Worked example: fitting a three-helix minibinder to a haloacid dehalogenase

The target was a haloacid dehalogenase from Actinopolyspora, a member of a large family of hydrolase enzymes. Every structure and every ranking described here was computed; no binding was measured.

Target sequence: MRTALSALVTDYGGVLDDHGTEQPGARAPLLVRLGELRERGVATALLSNGNSVPPEVADAGVLDVMVLSAEVGTSKPDPAIYHLTAEFLGVSPRNCVFVDDVARNVSAAVRTGMVGVLHRDVASTLDELAVLFE

Starting design, a minibinder of 72 residues: MSEEEEDEESYIELAIEYADQVEEFLSNGNYEEAKEAIEDFKEVMSKITDEIIYQALYLIFLFVAKKLERKL

This is the structural model for those sequences.
Amino acid sequence: MRTALSALVTDYGGVLDDHGTEQPGARAPLLVRLGELRERGVATALLSNGNSVPPEVADAGVLDVMVLSAEVGTSKPDPAIYHLTAEFLGVSPRNCVFVDDVARNVSAAVRTGMVGVLHRDVASTLDELAVLFE
Amino acid sequence: MSEEEEDEESYIELAIEYADQVEEFLSNGNYEEAKEAIEDFKEVMSKITDEIIYQALYLIFLFVAKKLERKL
Repeated sequence: MRTALSALVTDYGGVLDDHGTEQPGARAPLLVRLGELRERGVATALLSNGNSVPPEVADAGVLDVMVLSAEVGTSKPDPAIYHLTAEFLGVSPRNCVFVDDVARNVSAAVRTGMVGVLHRDVASTLDELAVLFE
Repeated sequence: MSEEEEDEESYIELAIEYADQVEEFLSNGNYEEAKEAIEDFKEVMSKITDEIIYQALYLIFLFVAKKLERKL
């Protein structure tokens, strides 16, 4: 049995705000999944190159850590922000799954030892997360 | 950054792009192209010397290979 993946680090833009085929008014599917994983004991973080978090995400109660590049002075794809995020979560990068829709950001996460997931669509990402966190 | 370290960074980027291509080919029913992209992924992954990075990429390889297997 491999050492457990115990944390999920995700982007907001193009990932958590992707509604896929869900009806208007429903919570974004990946935001729902994030909460489900957190209830199972997975540590959860937002890692965004933006400078704010929408209240809908911040108040959802699904994130243990929120890392914004504007607040920490470094950004994706700089390896420092991935290490800082893992440190805030209290885990090693090798225990993290990282989800982002920008290939360069995913590659940088892999370089630090995280398992990288390039987000294309909600169904594919949910499928991959189910396998990684079984 | 040494030339060998720069090459490994490029291999990681290629691996992520090949995994993305596998997903795209599978969604379009292009199973032969998906097989070729998986082989390209394997080749690039074989050039990775850092064991932790290799293991992270290997998990992604298993995912895309299993997904192709289910389509066949």

The starting design was a bundle of three helices. Helices 1 and 3 faced the target, while helix 2 made no listed contact. From helix 1, the binder's Ile12 and Ile16 lay against a largely nonpolar patch that included the target's Val106, Val110 and Leu118. Around them, the binder's Glu9 formed a salt bridge with the target's Arg111, and its Asp20 formed one with the target's Arg120. From helix 3, the binder's Ile52, Ile53, Ala56, Leu57 and Ile60 covered the target's Arg94, Val110, Arg111, Gly113 and Val115. Farther along, the binder's Phe63 rested on the target's Asp127, Glu128 and Val131. Each candidate below changed the current lead, meaning the best-ranked design so far.

The first candidate combined four swaps: Ile12 to Leu, Ile16 to Val, Asp20 to Ala and Ile53 to Val. Together they were predicted to be neutral, so the starting design remained the current lead. The binder shifted in its modelled pose, yet all four positions still touched the same target residues. Ala20 could no longer form the salt bridge with the target's Arg120. The three aliphatic swaps were modest changes of shape, which may be why so little moved in the ranking.

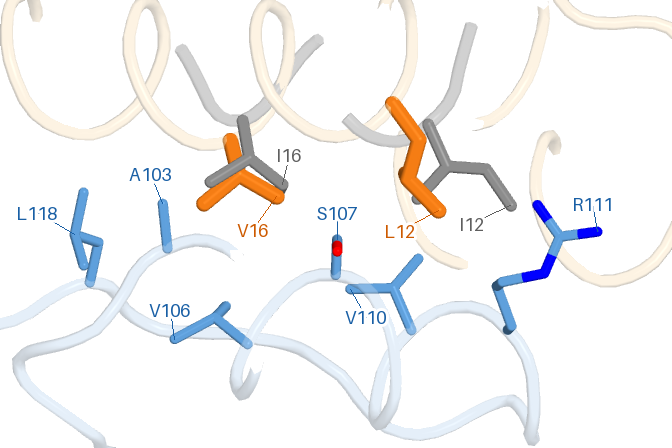
Ile16 to Val and Ile12 to Leu, with old side chains gray, new ones orange and the target's residues, among them Val106, Ser107, Val110 and Leu118, in blue. The close-ups each come from a single predicted structure, whose polar contacts are dashed; only those that persist from model to model count as bonds in the text.

Another candidate carried Ile16 to Ala and Glu24 to Asp on helix 1, with Ile52 to Thr and Lys67 to Leu on helix 3. The calculation disfavored this set, and it was dropped. In the current lead, Ile16 covered the target's Val106, Ser107 and Leu118, Glu24 lay on Arg120, and Ile52 met Arg94 and Gly113. The variant's own pose was too uncertain to read new contacts from. Ala16 and Thr52 both offered less nonpolar surface, a possible reason for the loss, though no single swap can be blamed.

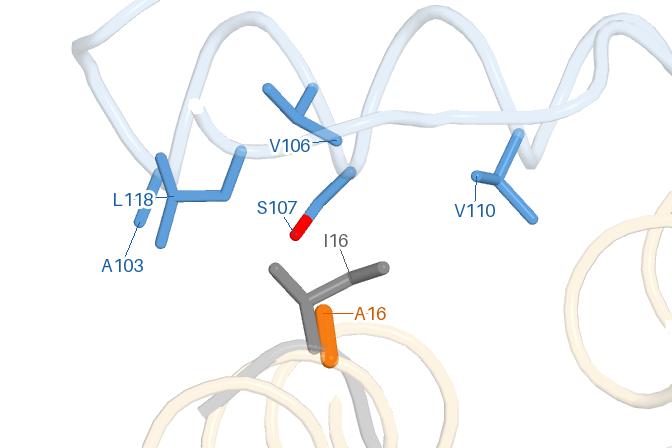
Ile16 to Ala, laid onto the earlier design's pose, near the target's Val106, Ser107, Val110 and Leu118.

Next came Glu5 to Gln, Ile16 to Tyr and Leu57 to Tyr. This candidate ranked worse, and the current lead stood. Glu5 had no steady contact with the target, whereas Ile16 and Leu57 both sat on its nonpolar patch, Leu57 against Val110. No reliable pose emerged for the variant. Tyr is bulkier than either residue it replaced and brings a polar hydroxyl, so it may have fitted that patch poorly.

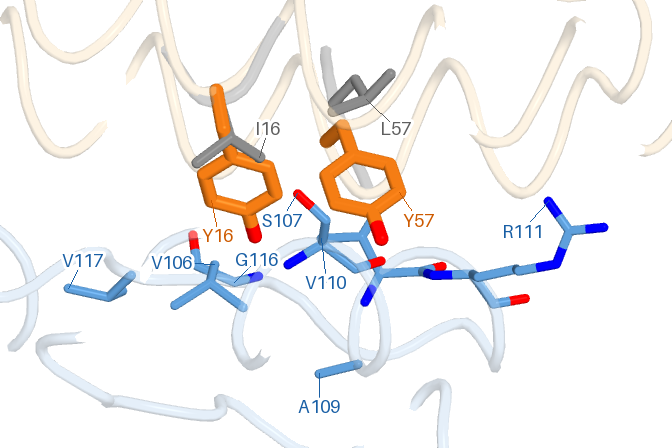
Ile16 to Tyr and Leu57 to Tyr, laid onto the earlier design's pose, near the target's Val106, Ser107, Val110 and Arg111.

A single swap on helix 1 followed, Gln21 to Asp. It was predicted to be deleterious and was not kept. Gln21 had no steady contact with the target, and the variant's modelled placement could not be trusted, so the contacts offer no explanation.

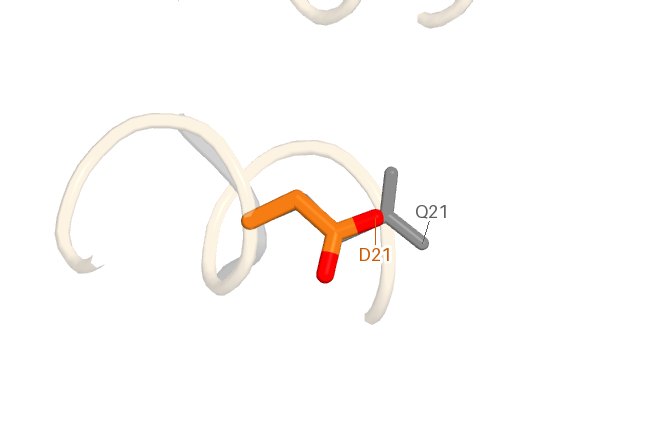
Gln21 to Asp on helix 1, with no target residue close enough to be drawn.

On helix 3, Phe63 to Tyr was then tried alone. The result was a predicted loss, leaving the current lead unchanged. Phe63 had lain against the target's Asp127, Glu128 and Val131; for Tyr63 the model gave no dependable set of contacts. The swap kept the aromatic ring but added a hydroxyl, and that extra polarity may have suited the nonpolar Val131 less well.

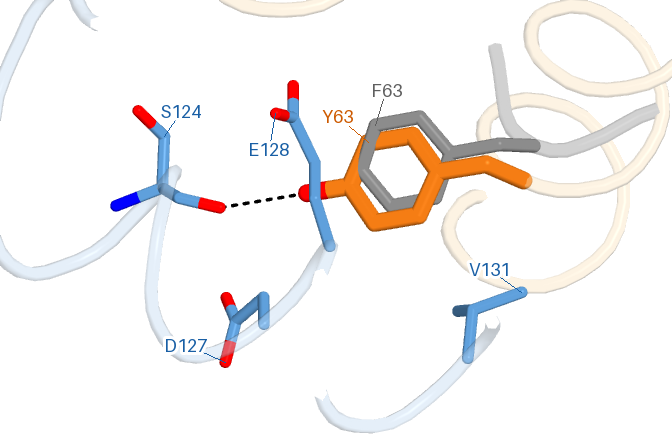
Phe63 to Tyr near the target's Ser124, Asp127, Glu128 and Val131.

Four swaps made up the following candidate: Glu13 to Gly, Glu23 to Trp, Glu24 to His and Ile60 to Val. As a group they were predicted to destabilize the complex, and none was carried forward. Glu23 had made a hydrogen bond to the target's Ser124 while sitting near the like-charged Glu128. Glu24 had lain on the target's Arg120, and Ile60 on its Val115. The new pose was not well determined. One possible factor is that His24 gave up a full negative charge beside Arg120, but the swaps were not separated.

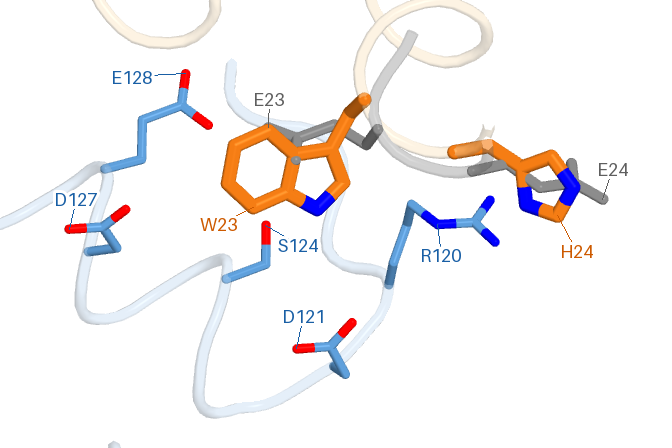
Glu23 to Trp and Glu24 to His, laid onto the earlier design's pose, near the target's Arg120, Ser124, Asp127 and Glu128.

Glu17 to Leu, again on helix 1, was tested by itself. It brought a large predicted gain and became the current lead. Glu17 had no steady contact with the target, but Leu17 rested against the target's Ala103. The binder's Glu13 also came to lie on Ser107, while its Glu23 lost the hydrogen bond to Ser124. The likely benefit was a nonpolar side chain meeting a nonpolar neighbor.

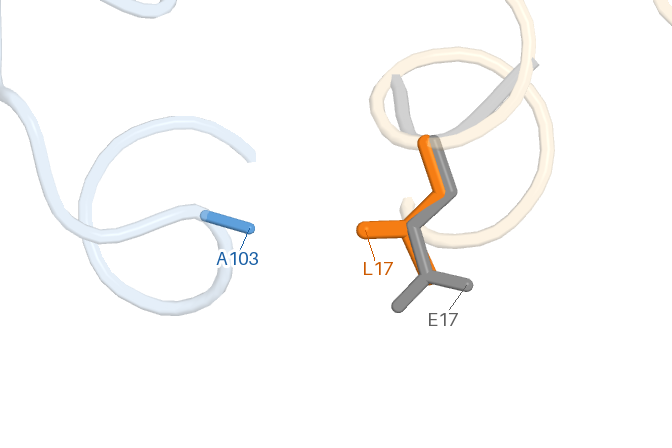
Glu17 to Leu beside the target's Ala103.

With Leu17 in place, Gln21 to Asp was tried again. This time it ranked better, and Asp21 was carried forward. Neither Gln21 nor Asp21 held a steady contact with the target, so the interface does not show why. The contrast with the earlier attempt does show that a swap's predicted value can depend on the rest of the design.

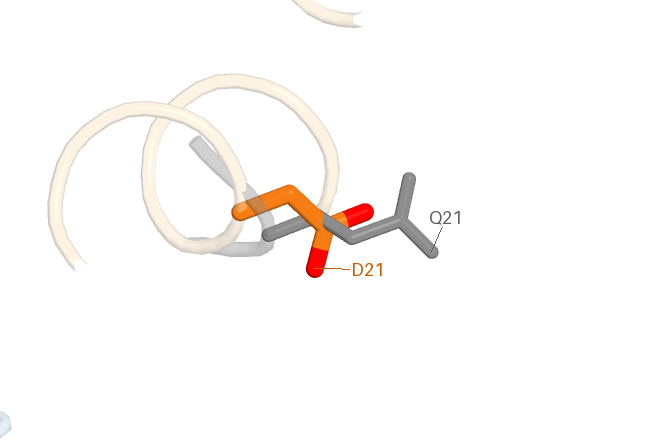
Gln21 to Asp in the design carrying Leu17, with no target residue close enough to be drawn.

Ile60 to Arg came next, alone on helix 3. The calculation strongly disfavored it, and Ile60 stayed. Arg60 still lay on the target's Val115 and gained a salt bridge with Glu128. Elsewhere, however, the binder's Ile16 and Asp20 lost their packing on Leu118, and the backbone of Glu13 lost its hydrogen bond to Ser107. The new charge pairing may not have repaid those losses.

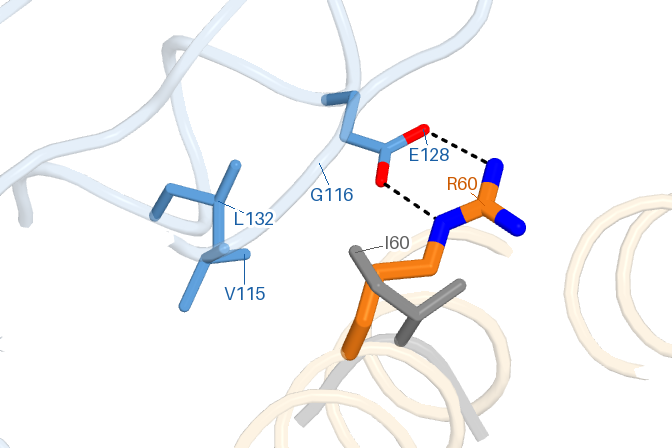
Ile60 to Arg near the target's Val115, Gly116, Glu128 and Leu132.

The next candidate joined that same Ile60 to Arg with Ile16 to Val and Leu59 to Val. The trio was favored by the calculation, and all three swaps entered the current lead. Arg60 again touched Val115 and paired with Glu128, and it now also made a hydrogen bond to the backbone of the target's Gly116. Val59 moved from Leu132 to Thr3 and Val115, while Val16 kept only Val106. The added hydrogen bond may have helped Arg60 pay its way, but the separate shares of the three swaps remain unknown.

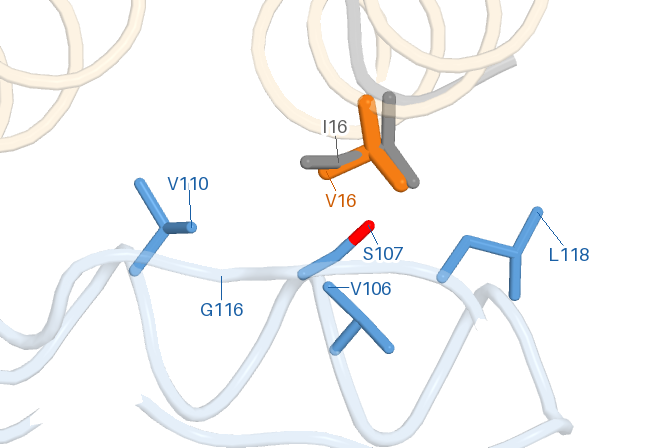
Ile16 to Val near the target's Val106, Ser107, Val110 and Leu118.

Four more positions changed together: Ser10 to Met, Asp20 to Ala, Gln55 to Asp and Phe63 to Ala. The set was predicted to stabilize the complex and was kept. Met10 made no steady contact, and Asp55 came only marginally near the target's Arg2 and Arg94. Ala63 held on to Leu132 but gave up Leu5 and Val131. Ala20 lost the salt bridge with Arg120, which the binder's Asp21 then formed instead. That replacement may have softened the cost of removing Asp20's charge.

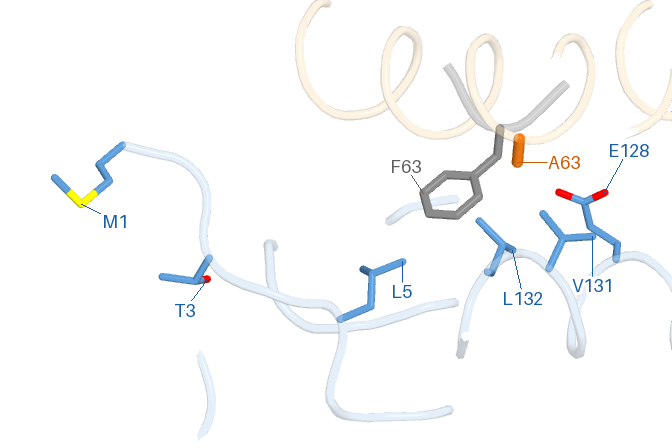
Phe63 to Ala near the target's Leu5, Glu128, Val131 and Leu132.

Glu23 to Gly, Tyr31 to Leu and Ala63 to Phe formed the next candidate. It ranked worse, so Glu23, Tyr31 and Ala63 were retained. Gly23 made only slight contact with the target's Ser124 and Glu128, and residue 31, on helix 2, touched nothing steadily in either form. Phe63 met Val131 where Ala63 had met Leu132. The larger side chain thus brought no broader contact, which may have counted against it.

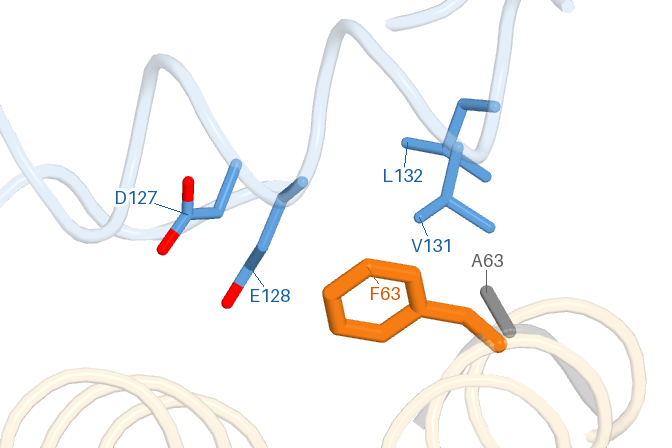
Ala63 to Phe near the target's Asp127, Glu128, Val131 and Leu132.

Ile12 to Leu was then examined alone. Its predicted effect was neutral, and Ile12 stayed. Both residues packed against the target's Ser107, Val110 and Arg111. They are isomers of equal size and similar nonpolar character, which probably explains the tie.

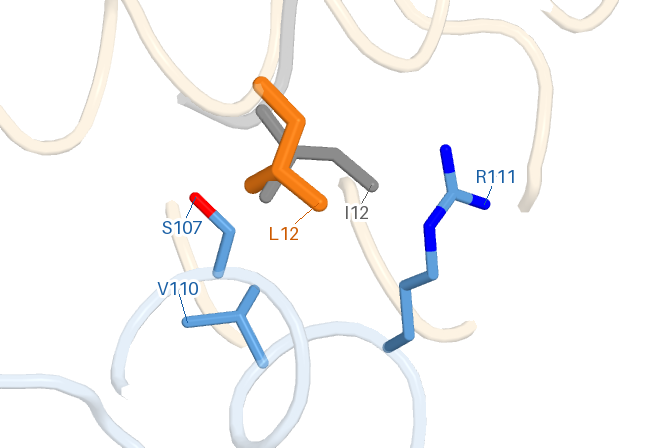
Ile12 to Leu near the target's Ser107, Val110 and Arg111.

The same Ile12 to Leu returned with Glu23 to Gly, Lys67 to Gly and Lys71 to Ala. This group brought a predicted gain and became the current lead. Leu12 kept its three contacts. Gly67 gave up a salt bridge with the target's Glu128 and packing on Asp127 and Val131, though the binder's neighboring Lys66 now reached Val131. Residue 71 had no steady contact before or after. Gly23 removed a negative charge close to Glu128, a plausible help, but Gly23 had also appeared in a group that ranked worse.

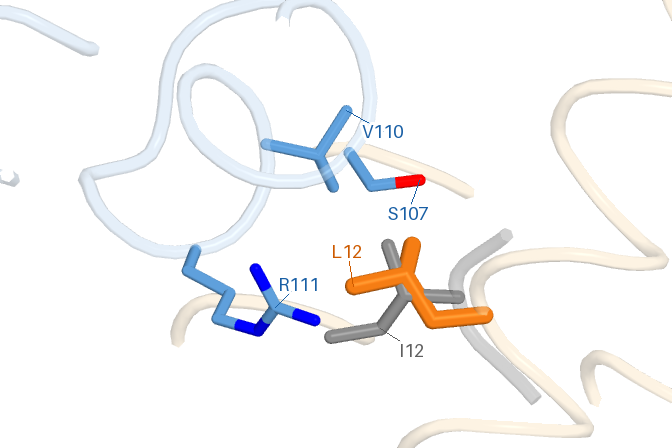
Ile12 to Leu, in the candidate that also carried Gly23, Gly67 and Ala71, near the target's Ser107, Val110 and Arg111.

A further candidate combined Leu17 to Ile, Asp21 to Asn, Asp55 to Asn and Val59 to Ala. It ranked about level with the current lead, which was left as it was. Asn21 replaced a salt bridge to the target's Arg120 with a hydrogen bond. Ile17 touched Arg120 only lightly, Ala59 had slight contact with Met1 and Val115, and Asn55 had none that was steady. Keeping a polar partner for Arg120 may have limited the cost.

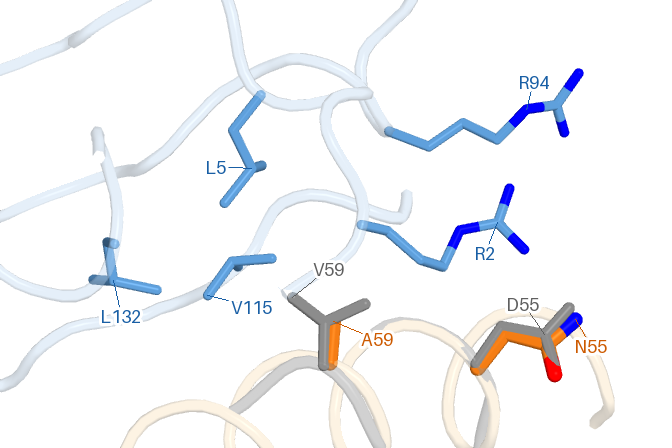
Val59 to Ala and Asp55 to Asn near the target's Arg2, Leu5, Arg94, Val115 and Leu132.

Glu9 to Gln was tried alone on helix 1. The calculation called it neutral, and Glu9 was retained. Glu9 formed a salt bridge with the target's Arg111, while Gln9 made a hydrogen bond to it. Either polar side chain could evidently serve in the model.

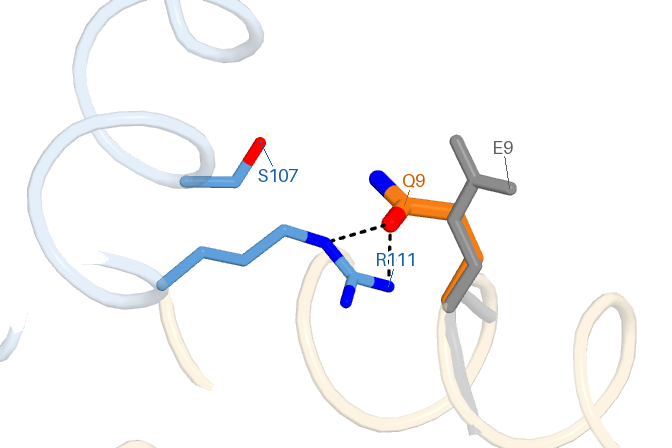
Glu9 to Gln near the target's Ser107 and Arg111.

The overall best was therefore the candidate that brought in Leu12, Gly23, Gly67 and Ala71 on top of the earlier accepted swaps. It was predicted to rank far better than the starting design, with a confident modelled interface.

Best design: MSEEEEDEEMYLELAVLYAADVGEFLSNGNYEEAKEAIEDFKEVMSKITDEIIYDALYVRFLAVAKGLERAL

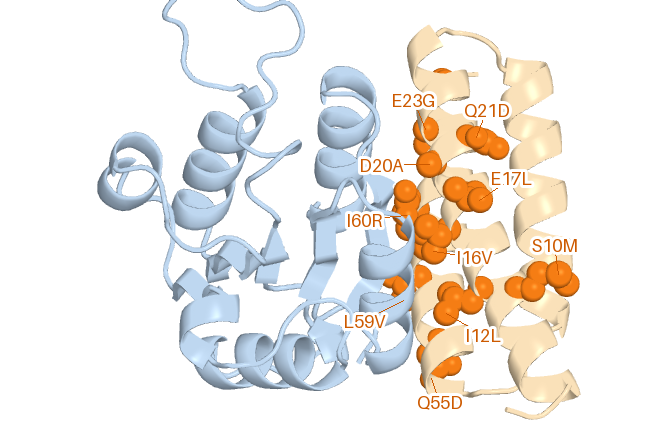
The whole complex, with the target pale blue, the binder pale orange and the side chains that differ from the starting design shown as orange spheres.

What the predictions favored was a nonpolar core with charges matched around it. On helix 1, position 12 accepted Ile or Leu against the target's Ser107, Val110 and Arg111. Position 16 suited Val or Ile near Val106, while Ala and Tyr appeared only in groups that ranked worse. Leu17, beside Ala103, was the clearest single gain. The target's basic residues called for acidic or polar partners: Glu9 or Gln9 for Arg111, and Asp21 and Glu24 for Arg120.

On helix 3, the best design kept Ile53, Ala56 and Leu57 against Arg111, Gly113 and Val110, and used Val59 on Val115. Arg60 could pair with Glu128, but it was favored only alongside Val16 and Val59. Ala63 was kept near Leu132, although its own share was never isolated. The target's Glu134 was met by the binder's Lys66 and Arg70, which were never varied.

The predictions advised against Tyr at position 63, and more tentatively against Tyr at 16 or 57 and Thr at 52, since those came in groups. They also warned against judging a swap by one new salt bridge, or in one background alone: Asp21 and Arg60 each fared differently once their surroundings had changed.